Biochemist: The target is a putative Se/S carrier protein-like domain-containing protein from Clostridia, possibly just one domain of it: MEKYYLITFENSSGAMKTERYLKAQNFRLAVMPTPTYITKSCGISIRVEEEQGEKVKQLLERGETIYKNLYKKEENEMRKIL

The starting design is a 93-residue minibinder: HGLSFEEAAAIFDEVIAELRELLDRELSREEFLRIARRVKRRLEREPDEGGLEDEEIKEEFRSLFERYAFAVFRALFPDEDLSEEEFVALLEQ

Co-folded model of the target and the binder:
Amino acid sequence: MEKYYLITFENSSGAMKTERYLKAQNFRLAVMPTPTYITKSCGISIRVEEEQGEKVKQLLERGETIYKNLYKKEENEMRKIL
Amino acid sequence: HGLSFEEAAAIFDEVIAELRELLDRELSREEFLRIARRVKRRLEREPDEGGLEDEEIKEEFRSLFERYAFAVFRALFPDEDLSEEEFVALLEQ
Repeated sequence: MEKYYLITFENSSGAMKTERYLKAQNFRLAVMPTPTYITKSCGISIRVEEEQGEKVKQLLERGETIYKNLYKKEENEMRKIL
Repeated sequence: HGLSFEEAAAIFDEVIAELRELLDRELSREEFLRIARRVKRRLEREPDEGGLEDEEIKEEFRSLFERYAFAVFRALFPDEDLSEEEFVALLEQ
């Protein structure tokens, strides 16, 4: 079962900045190609596993780092949650 | 200086878009690697070739490219049992 959180960005500049920030906060991250049905512009996203998702969500809500949206992947559904 | 960080990021975005498009194609592992090596060279060009001058920025984008390319590779070839380090070694050939 593939459940995870996906952080998207306006461009790779934002992705790089957020990767640095979250690594410094000791999150486990993976970069991945952004699904084309989400956006055709910026093709890089950061995947965060489900157990870290709420902490990442709160961090993003507080504006601690740059992002465009936050999605949650469940089964074959990608839901925008920020 | 050669390129600013933002100009380098724009080139990086173009380069990864080429790899991302491969997710919709049928291609061999060798063809993927050939394309990946070709687009990687745009990030490694010398300043007098229109590339980045700042070596730390170049390394940062190179590292990000390698991790991104590995993610695309894993999506295209899920039955391949390669570590990220082994994949990076193949890109360097």

What does the site look like?

Structural biologist: The target offers a helix bearing S12, S13, M16 and several charged residues, strands with hydrophobic V31, M32, P33 and I44, and loop residues between T34 and G43. The binder faces these with helices 1 and 3. Every structure and outcome here is a computed prediction, untested by experiment.

Biochemist: The first candidate carries F5N in helix 1, with F61V and V72A in helix 3. What happens?

Structural biologist: The modelled interaction gets much weaker. Binder F5 originally rests against target S13 and M16, F61 against M16, and V72 against P33. The smaller replacements only graze the target, suggesting that lost hydrophobic coverage is costly. The starting design remains the template, the best so far, on which new mutations are made.

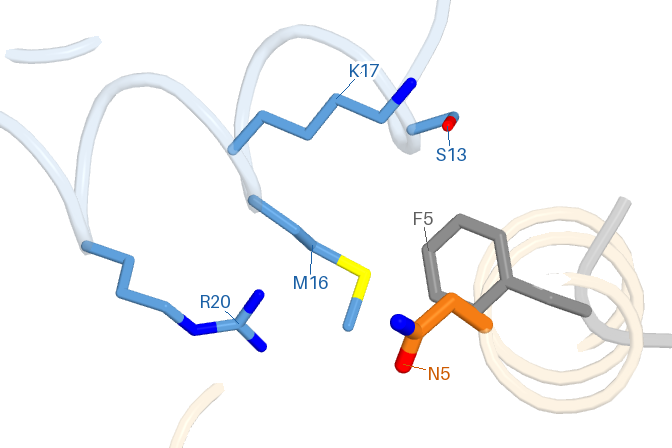
Binder mutation F5N, with the old side chain gray, the new one orange, and target S13, M16, K17 and R20 blue. In every panel, a dashed line is a polar contact in that particular model; the text follows the consensus of the predictions, so the two can differ.

Biochemist: What about E60Q, L64R and R67K, all in helix 3?

Structural biologist: They are predicted to weaken binding greatly. In the template, binder E60 and R67 form salt bridges with target R20 and E19, while L64 lies against target M16 and I44. The candidate cannot be placed reliably, so I can only infer that a charge suits that greasy patch poorly.

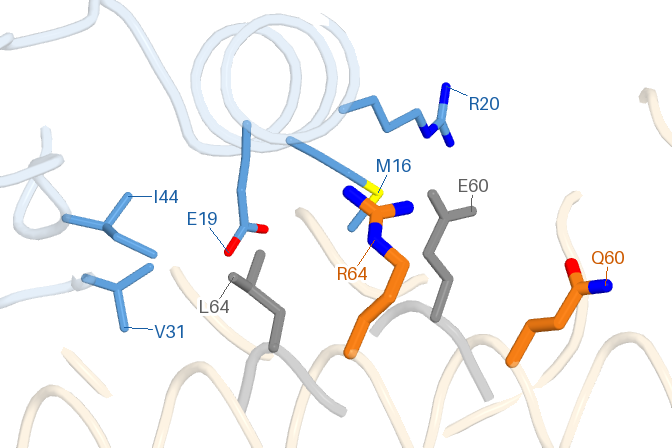
L64R and E60Q overlaid on the template's pose, near target M16, E19, R20 and I44.

Biochemist: And R20E, R67S and A71I?

Structural biologist: Predicted binding is far weaker, and the binder's placement is uncertain. In the template, binder R20 hydrogen-bonds to the backbone of target T34, P35 and T39, a donor role that glutamate cannot fill. Serine also cannot replace R67's salt bridge, and isoleucine adds bulk where A71 meets target M32. Any of these could contribute.

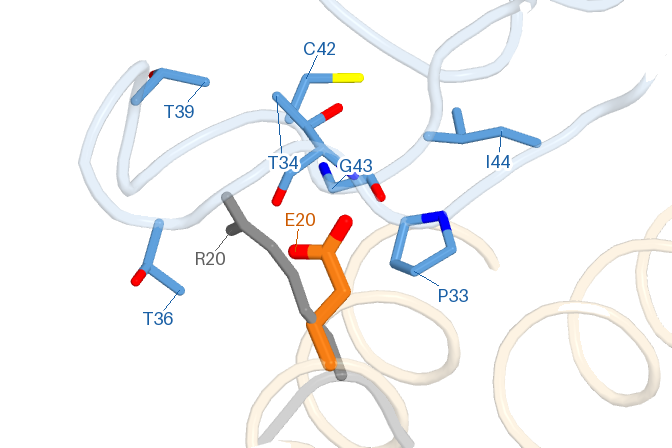
R20E overlaid on the template's pose, near target T34, T36, T39 and G43.

Biochemist: How do F12L, E21A and L64F fare?

Structural biologist: The modelled interaction gets stronger, and this becomes the template. Binder F64 keeps leucine's contacts with target M16 and I44 and also reaches A15, E19 and V31, so the ring plausibly fills the space between helix and strands better. Binder L12 still meets target S12 and adds M16, while position 21 has no lasting contact either way. Binder E6 also picks up target S13 and K17. No single mutation can take the credit.

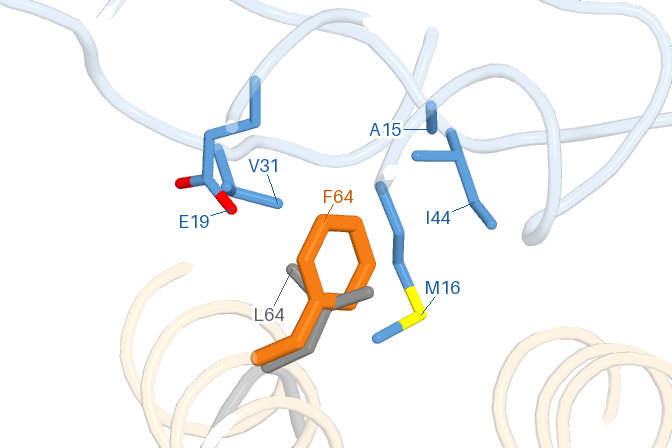
L64F among target A15, M16, E19, V31 and I44.

Biochemist: On that template, what do A8G, P47L and F61L do?

Structural biologist: They are predicted to strengthen binding, and all three carry into the template. The contacts don't explain it well. Binder positions 8 and 47, in helices 1 and 2, have no consistent target contact, and L61 meets target M16 as phenylalanine does. Binder A9 regains the starting design's backbone hydrogen bond to target S12, while D13 loses one and L12 leaves target M16.

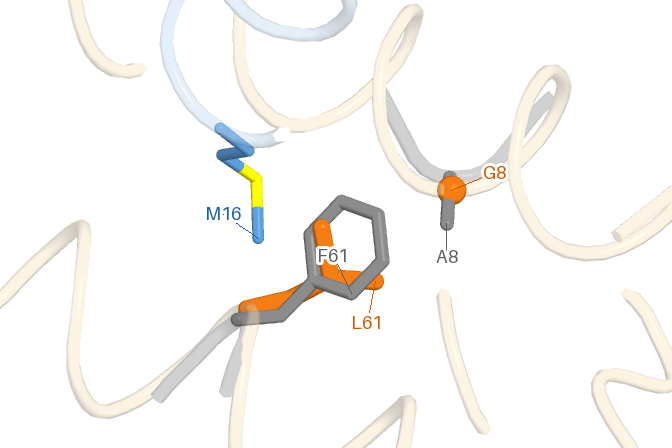
F61L and A8G, shown with target M16.

Biochemist: What comes of R20T, F64L and R67E?

Structural biologist: The modelled interaction gets weaker. Threonine seems too short to replace binder R20's hydrogen bonds to the target loop, and L64 gives up target A15 and V31. Binder E67 gains a salt bridge with target K23 and a contact with V31, but sits beside negatively charged E19.

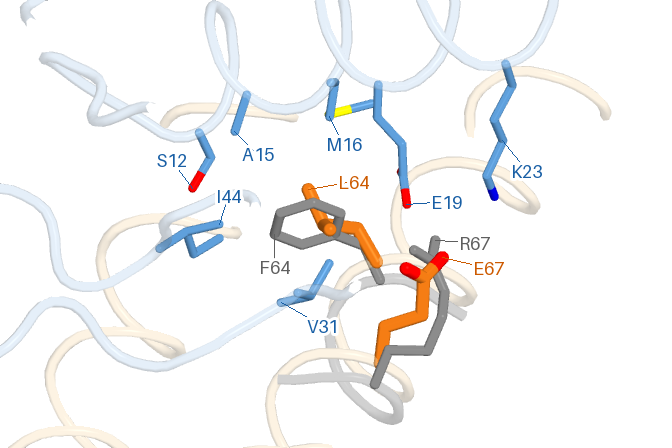
F64L and R67E with target A15, M16, E19, K23 and V31.

Biochemist: Suppose the mutations are F5V, L12F and E60K.

Structural biologist: Binding is predicted to weaken sharply. Valine loses binder F5's contacts with target S13, M16 and K17, and the binder's neighboring E6 loses its polar partners. Binder K60 puts a positive charge beside target R20, replacing a salt bridge with likely repulsion. Binder F12 still touches target S12.

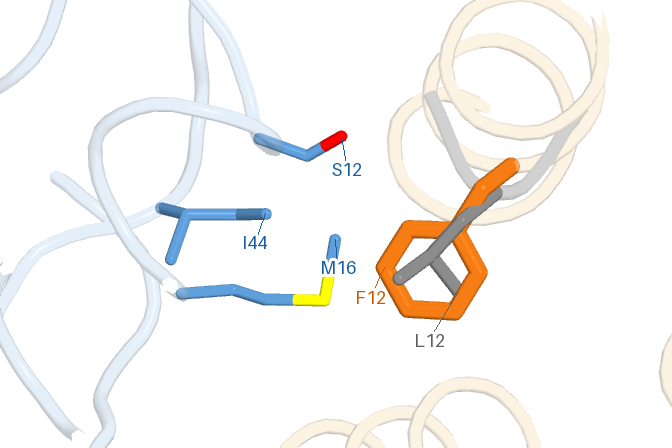
L12F beside target S12, M16 and I44.

Biochemist: What about L12M, I16P and R20V, along helix 1?

Structural biologist: That gives a much weaker modelled interaction. Binder V20 only brushes target P33 and T36, with none of arginine's hydrogen bonds to the loop. Binder P16 still reaches target I44, though proline may disturb the helix, and M12 keeps the contact with target S12.

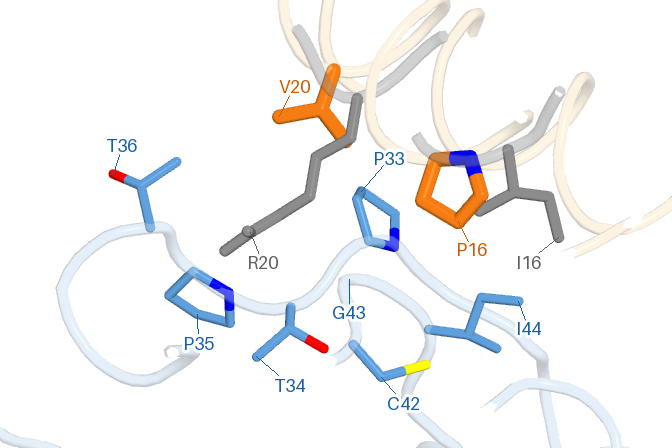
R20V and I16P with target P33, T34, T36, G43 and I44.

Biochemist: And A9Q, F64M and Y68S?

Structural biologist: They are predicted to weaken binding substantially. Binder Y68 spans target V31, M32, P33, G43 and I44 and hydrogen-bonds to the G43 backbone, whereas serine retains only I44. Binder M64 loses target A15 and V31. Binder Q9 hydrogen-bonds to target S13, but E6 no longer does. Removing both rings probably leaves the strands poorly covered.

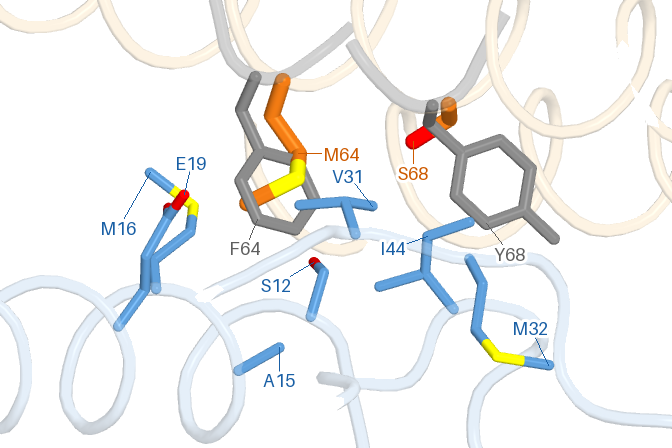
F64M and Y68S with target A15, M16, V31, M32 and I44.

Biochemist: How does a candidate with E6A, L12F and D24A compare?

Structural biologist: Its modelled interaction is far weaker. Binder A6 loses the hydrogen bond to target S13 and the salt bridge with K17, while A24 gives up only a glancing contact with target T36. Binder F12 adds target I44, but A71 loses target M32. The missing polar contacts are a plausible cause, though nothing isolates them.

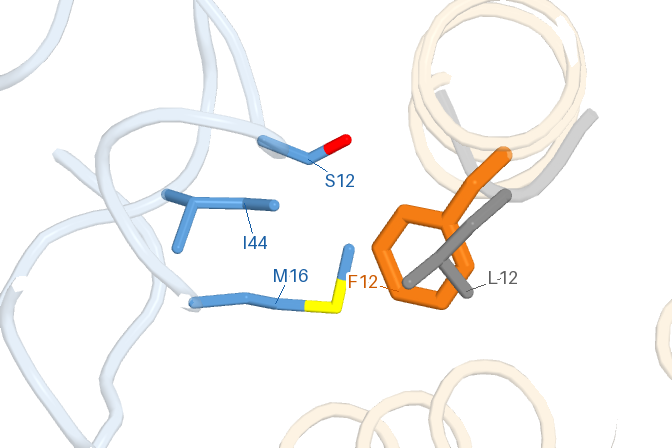
L12F with target S12, M16 and I44.

Biochemist: What follows from D24E, R67A and Y68R?

Structural biologist: Predicted binding weakens a great deal. Binder R68 takes over the salt bridge to target E19 that position 67 loses, but abandons tyrosine's contacts with target M32, P33 and G43. Binder E24 makes no stable contact. A relocated charge pair apparently cannot stand in for the ring and its hydroxyl.

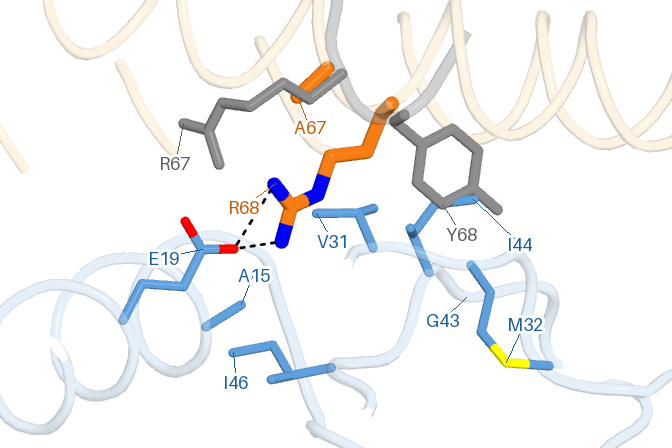
Y68R and R67A near target E19, V31, M32, G43 and I44.

Biochemist: Where do F5L, F64L and V72A lead?

Structural biologist: To a weaker modelled interaction. Binder L5 keeps target M16 but no longer reaches S13 or K17. Binder L64 holds on to target M16, V31 and I44 while losing A15, and binder A72 just skims target P33. The hydrogen bonds from binder E6 and Y68 also disappear, and a few new contacts elsewhere don't appear to compensate. All three replacements are still hydrophobic, which suggests that size and shape matter as well as greasiness.

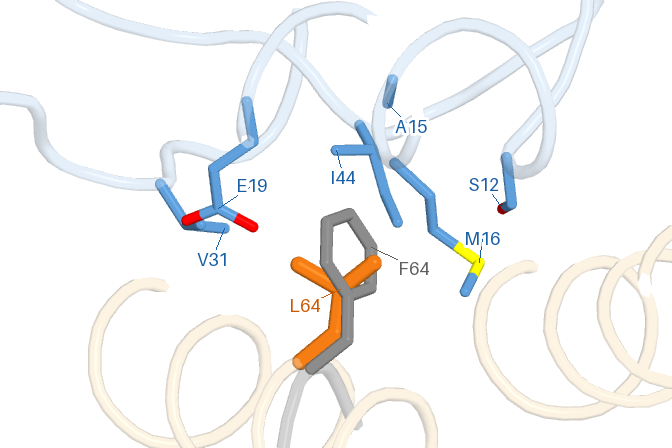
F64L among target S12, A15, M16, E19, V31 and I44.

Biochemist: What about F64Y, R67E and Y68F?

Structural biologist: The modelled interaction gets much weaker. Binder Y64 keeps the ring's contacts and hydrogen-bonds to target E19, but binder E67 now faces that glutamate with a like charge. Binder F68 lacks the hydroxyl that bonds to target G43 and also loses M32. Keeping both positions aromatic seems insufficient when the polar partnerships change.

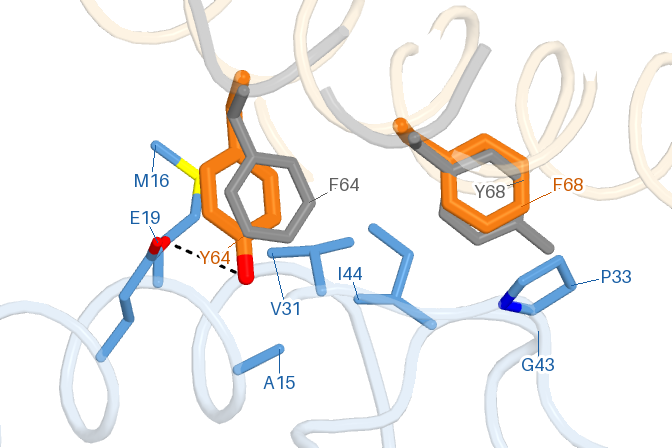
F64Y and Y68F with target M16, E19, V31, P33, G43 and I44.

Biochemist: How do E6S, D13E and L61F turn out?

Structural biologist: They are predicted to weaken binding. Binder S6, short and uncharged, keeps neither of glutamate's links to target S13 and K17. Binder E13 still lies against target N11 and bonds to the S12 backbone, but lacks aspartate's additional hydrogen bond to that serine. Binder F61 meets target M16 just as leucine does. The thinner polar network along helix 1 may be responsible.

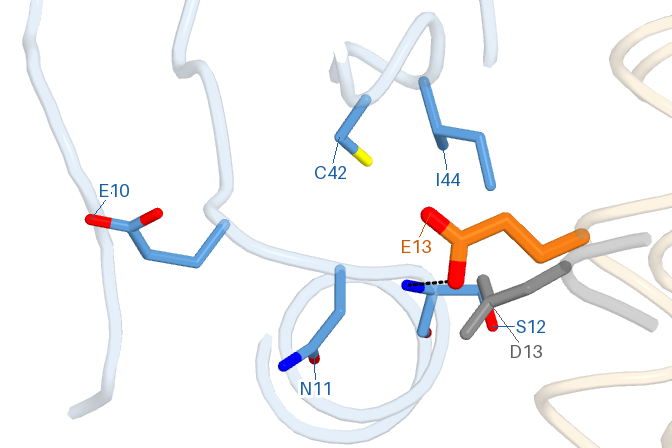
D13E near target E10, N11, S12, C42 and I44.

Biochemist: And with E6K, A9V and F64L?

Structural biologist: The modelled interaction becomes far weaker. Binder K6 has the same charge as target K17 and finds no lasting partner. Binder V9 still touches target S13 but loses the backbone hydrogen bond to S12, perhaps because a larger side chain hinders close approach; glutamine there lacks that bond too. Binder L64 gives up target A15 and V31, and binder Y68 slips off target M32.

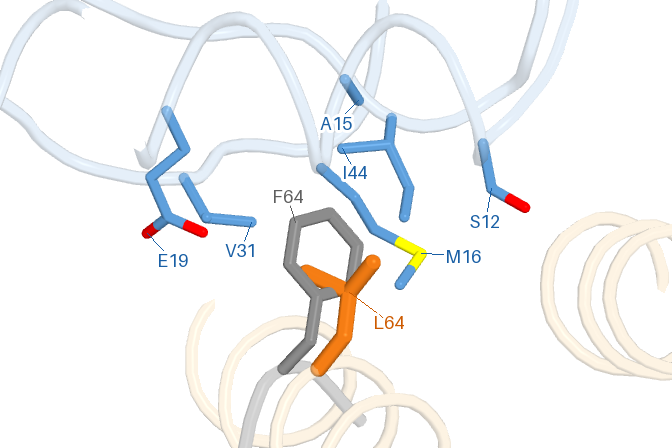
F64L beside target A15, M16, E19, V31 and I44.

Biochemist: What is the effect of F5L, F64Y and V72Y?

Structural biologist: This set is predicted to weaken binding greatly. Binder L5 makes only faint contact with target M16 and R20. Binder Y64 adds hydrogen bonds to target E19 and the A15 backbone, and binder Y72 still rests on target P33, but binder L23 loses its own contact with that proline. The new bonds apparently don't offset the loss of the ring at position 5 and possible crowding around target P33.

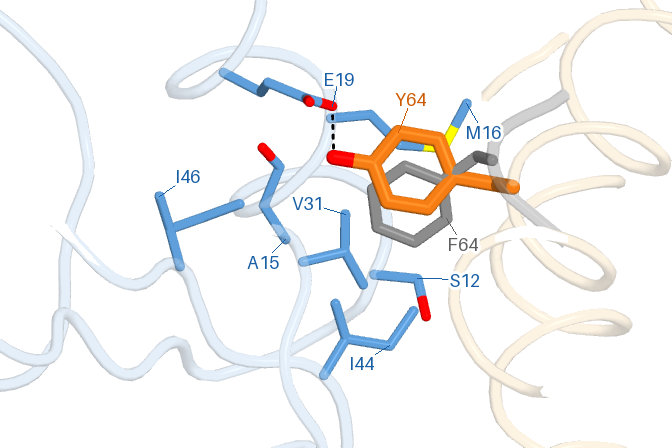
F64Y with target A15, M16, E19, V31, I44 and I46.

Biochemist: What do R67L, A71M and V72L do in helix 3?

Structural biologist: They make the modelled interaction much weaker. Binder L67 trades the salt bridge with target E19 for a hydrophobic contact with V31. Binder M71 extends from target M32 to P33, which binder L72 also touches. Meanwhile binder L23 loses target P33, and binder Y68 loses target V31. The larger side chains may displace their neighbors, and the missing charge pair may add to the cost.

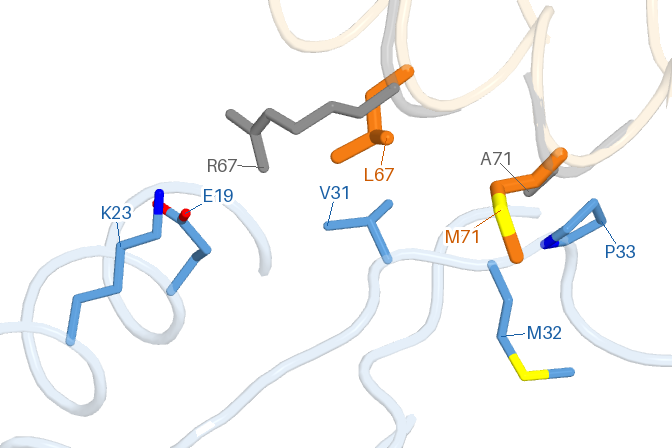
A71M and R67L near target E19, K23, V31, M32 and P33.

Biochemist: Which design comes out best overall?

Structural biologist: The template that combines F12L, E21A and L64F with A8G, P47L and F61L. It is predicted to bind more strongly than the starting design, and its interface is modelled with confidence. Its sequence is: HGLSFEEGAAILDEVIAELRALLDRELSREEFLRIARRVKRRLERELDEGGLEDEEIKEELRSFFERYAFAVFRALFPDEDLSEEEFVALLEQ

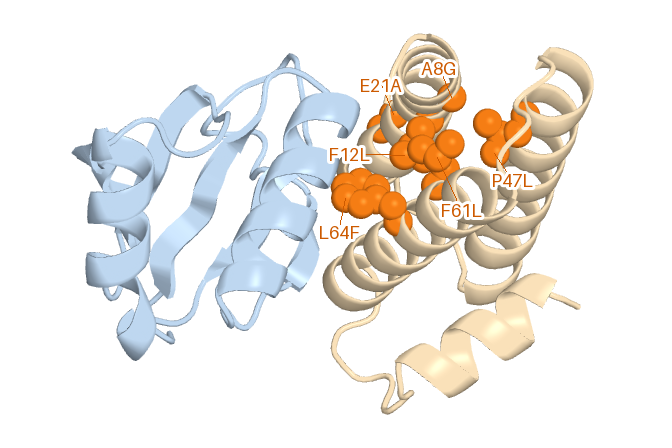
The final complex, with the target pale blue, the binder pale orange, and side chains that differ from the start as orange spheres.

Biochemist: So what does this target want from a binder?

Structural biologist: The mutations come in groups, so each preference is an inference. The predictions favor an aromatic center on helix 3: phenylalanine at 64, between the target's helix and strands, and tyrosine at 68, covering the strands and bonding to the target G43 backbone. Around it they favor binder F5 and L61 against target M16, binder L12 beside target S12, binder I16 on target I44, and binder L23, A71 and V72 over target M32 and P33.

For polar contacts, they favor arginine at binder position 20, long enough to donate hydrogen bonds to the target loop's backbone, and a small A9 with D13 beside target S12. Binder E6, E60 and R67 complement target K17, R20 and E19, respectively.

They disfavor removing or reversing those charges, shrinking the rings at 5, 64 and 68, putting a charge in the hydrophobic center, introducing proline into helix 1, and adding bulk at 9, 71 or 72.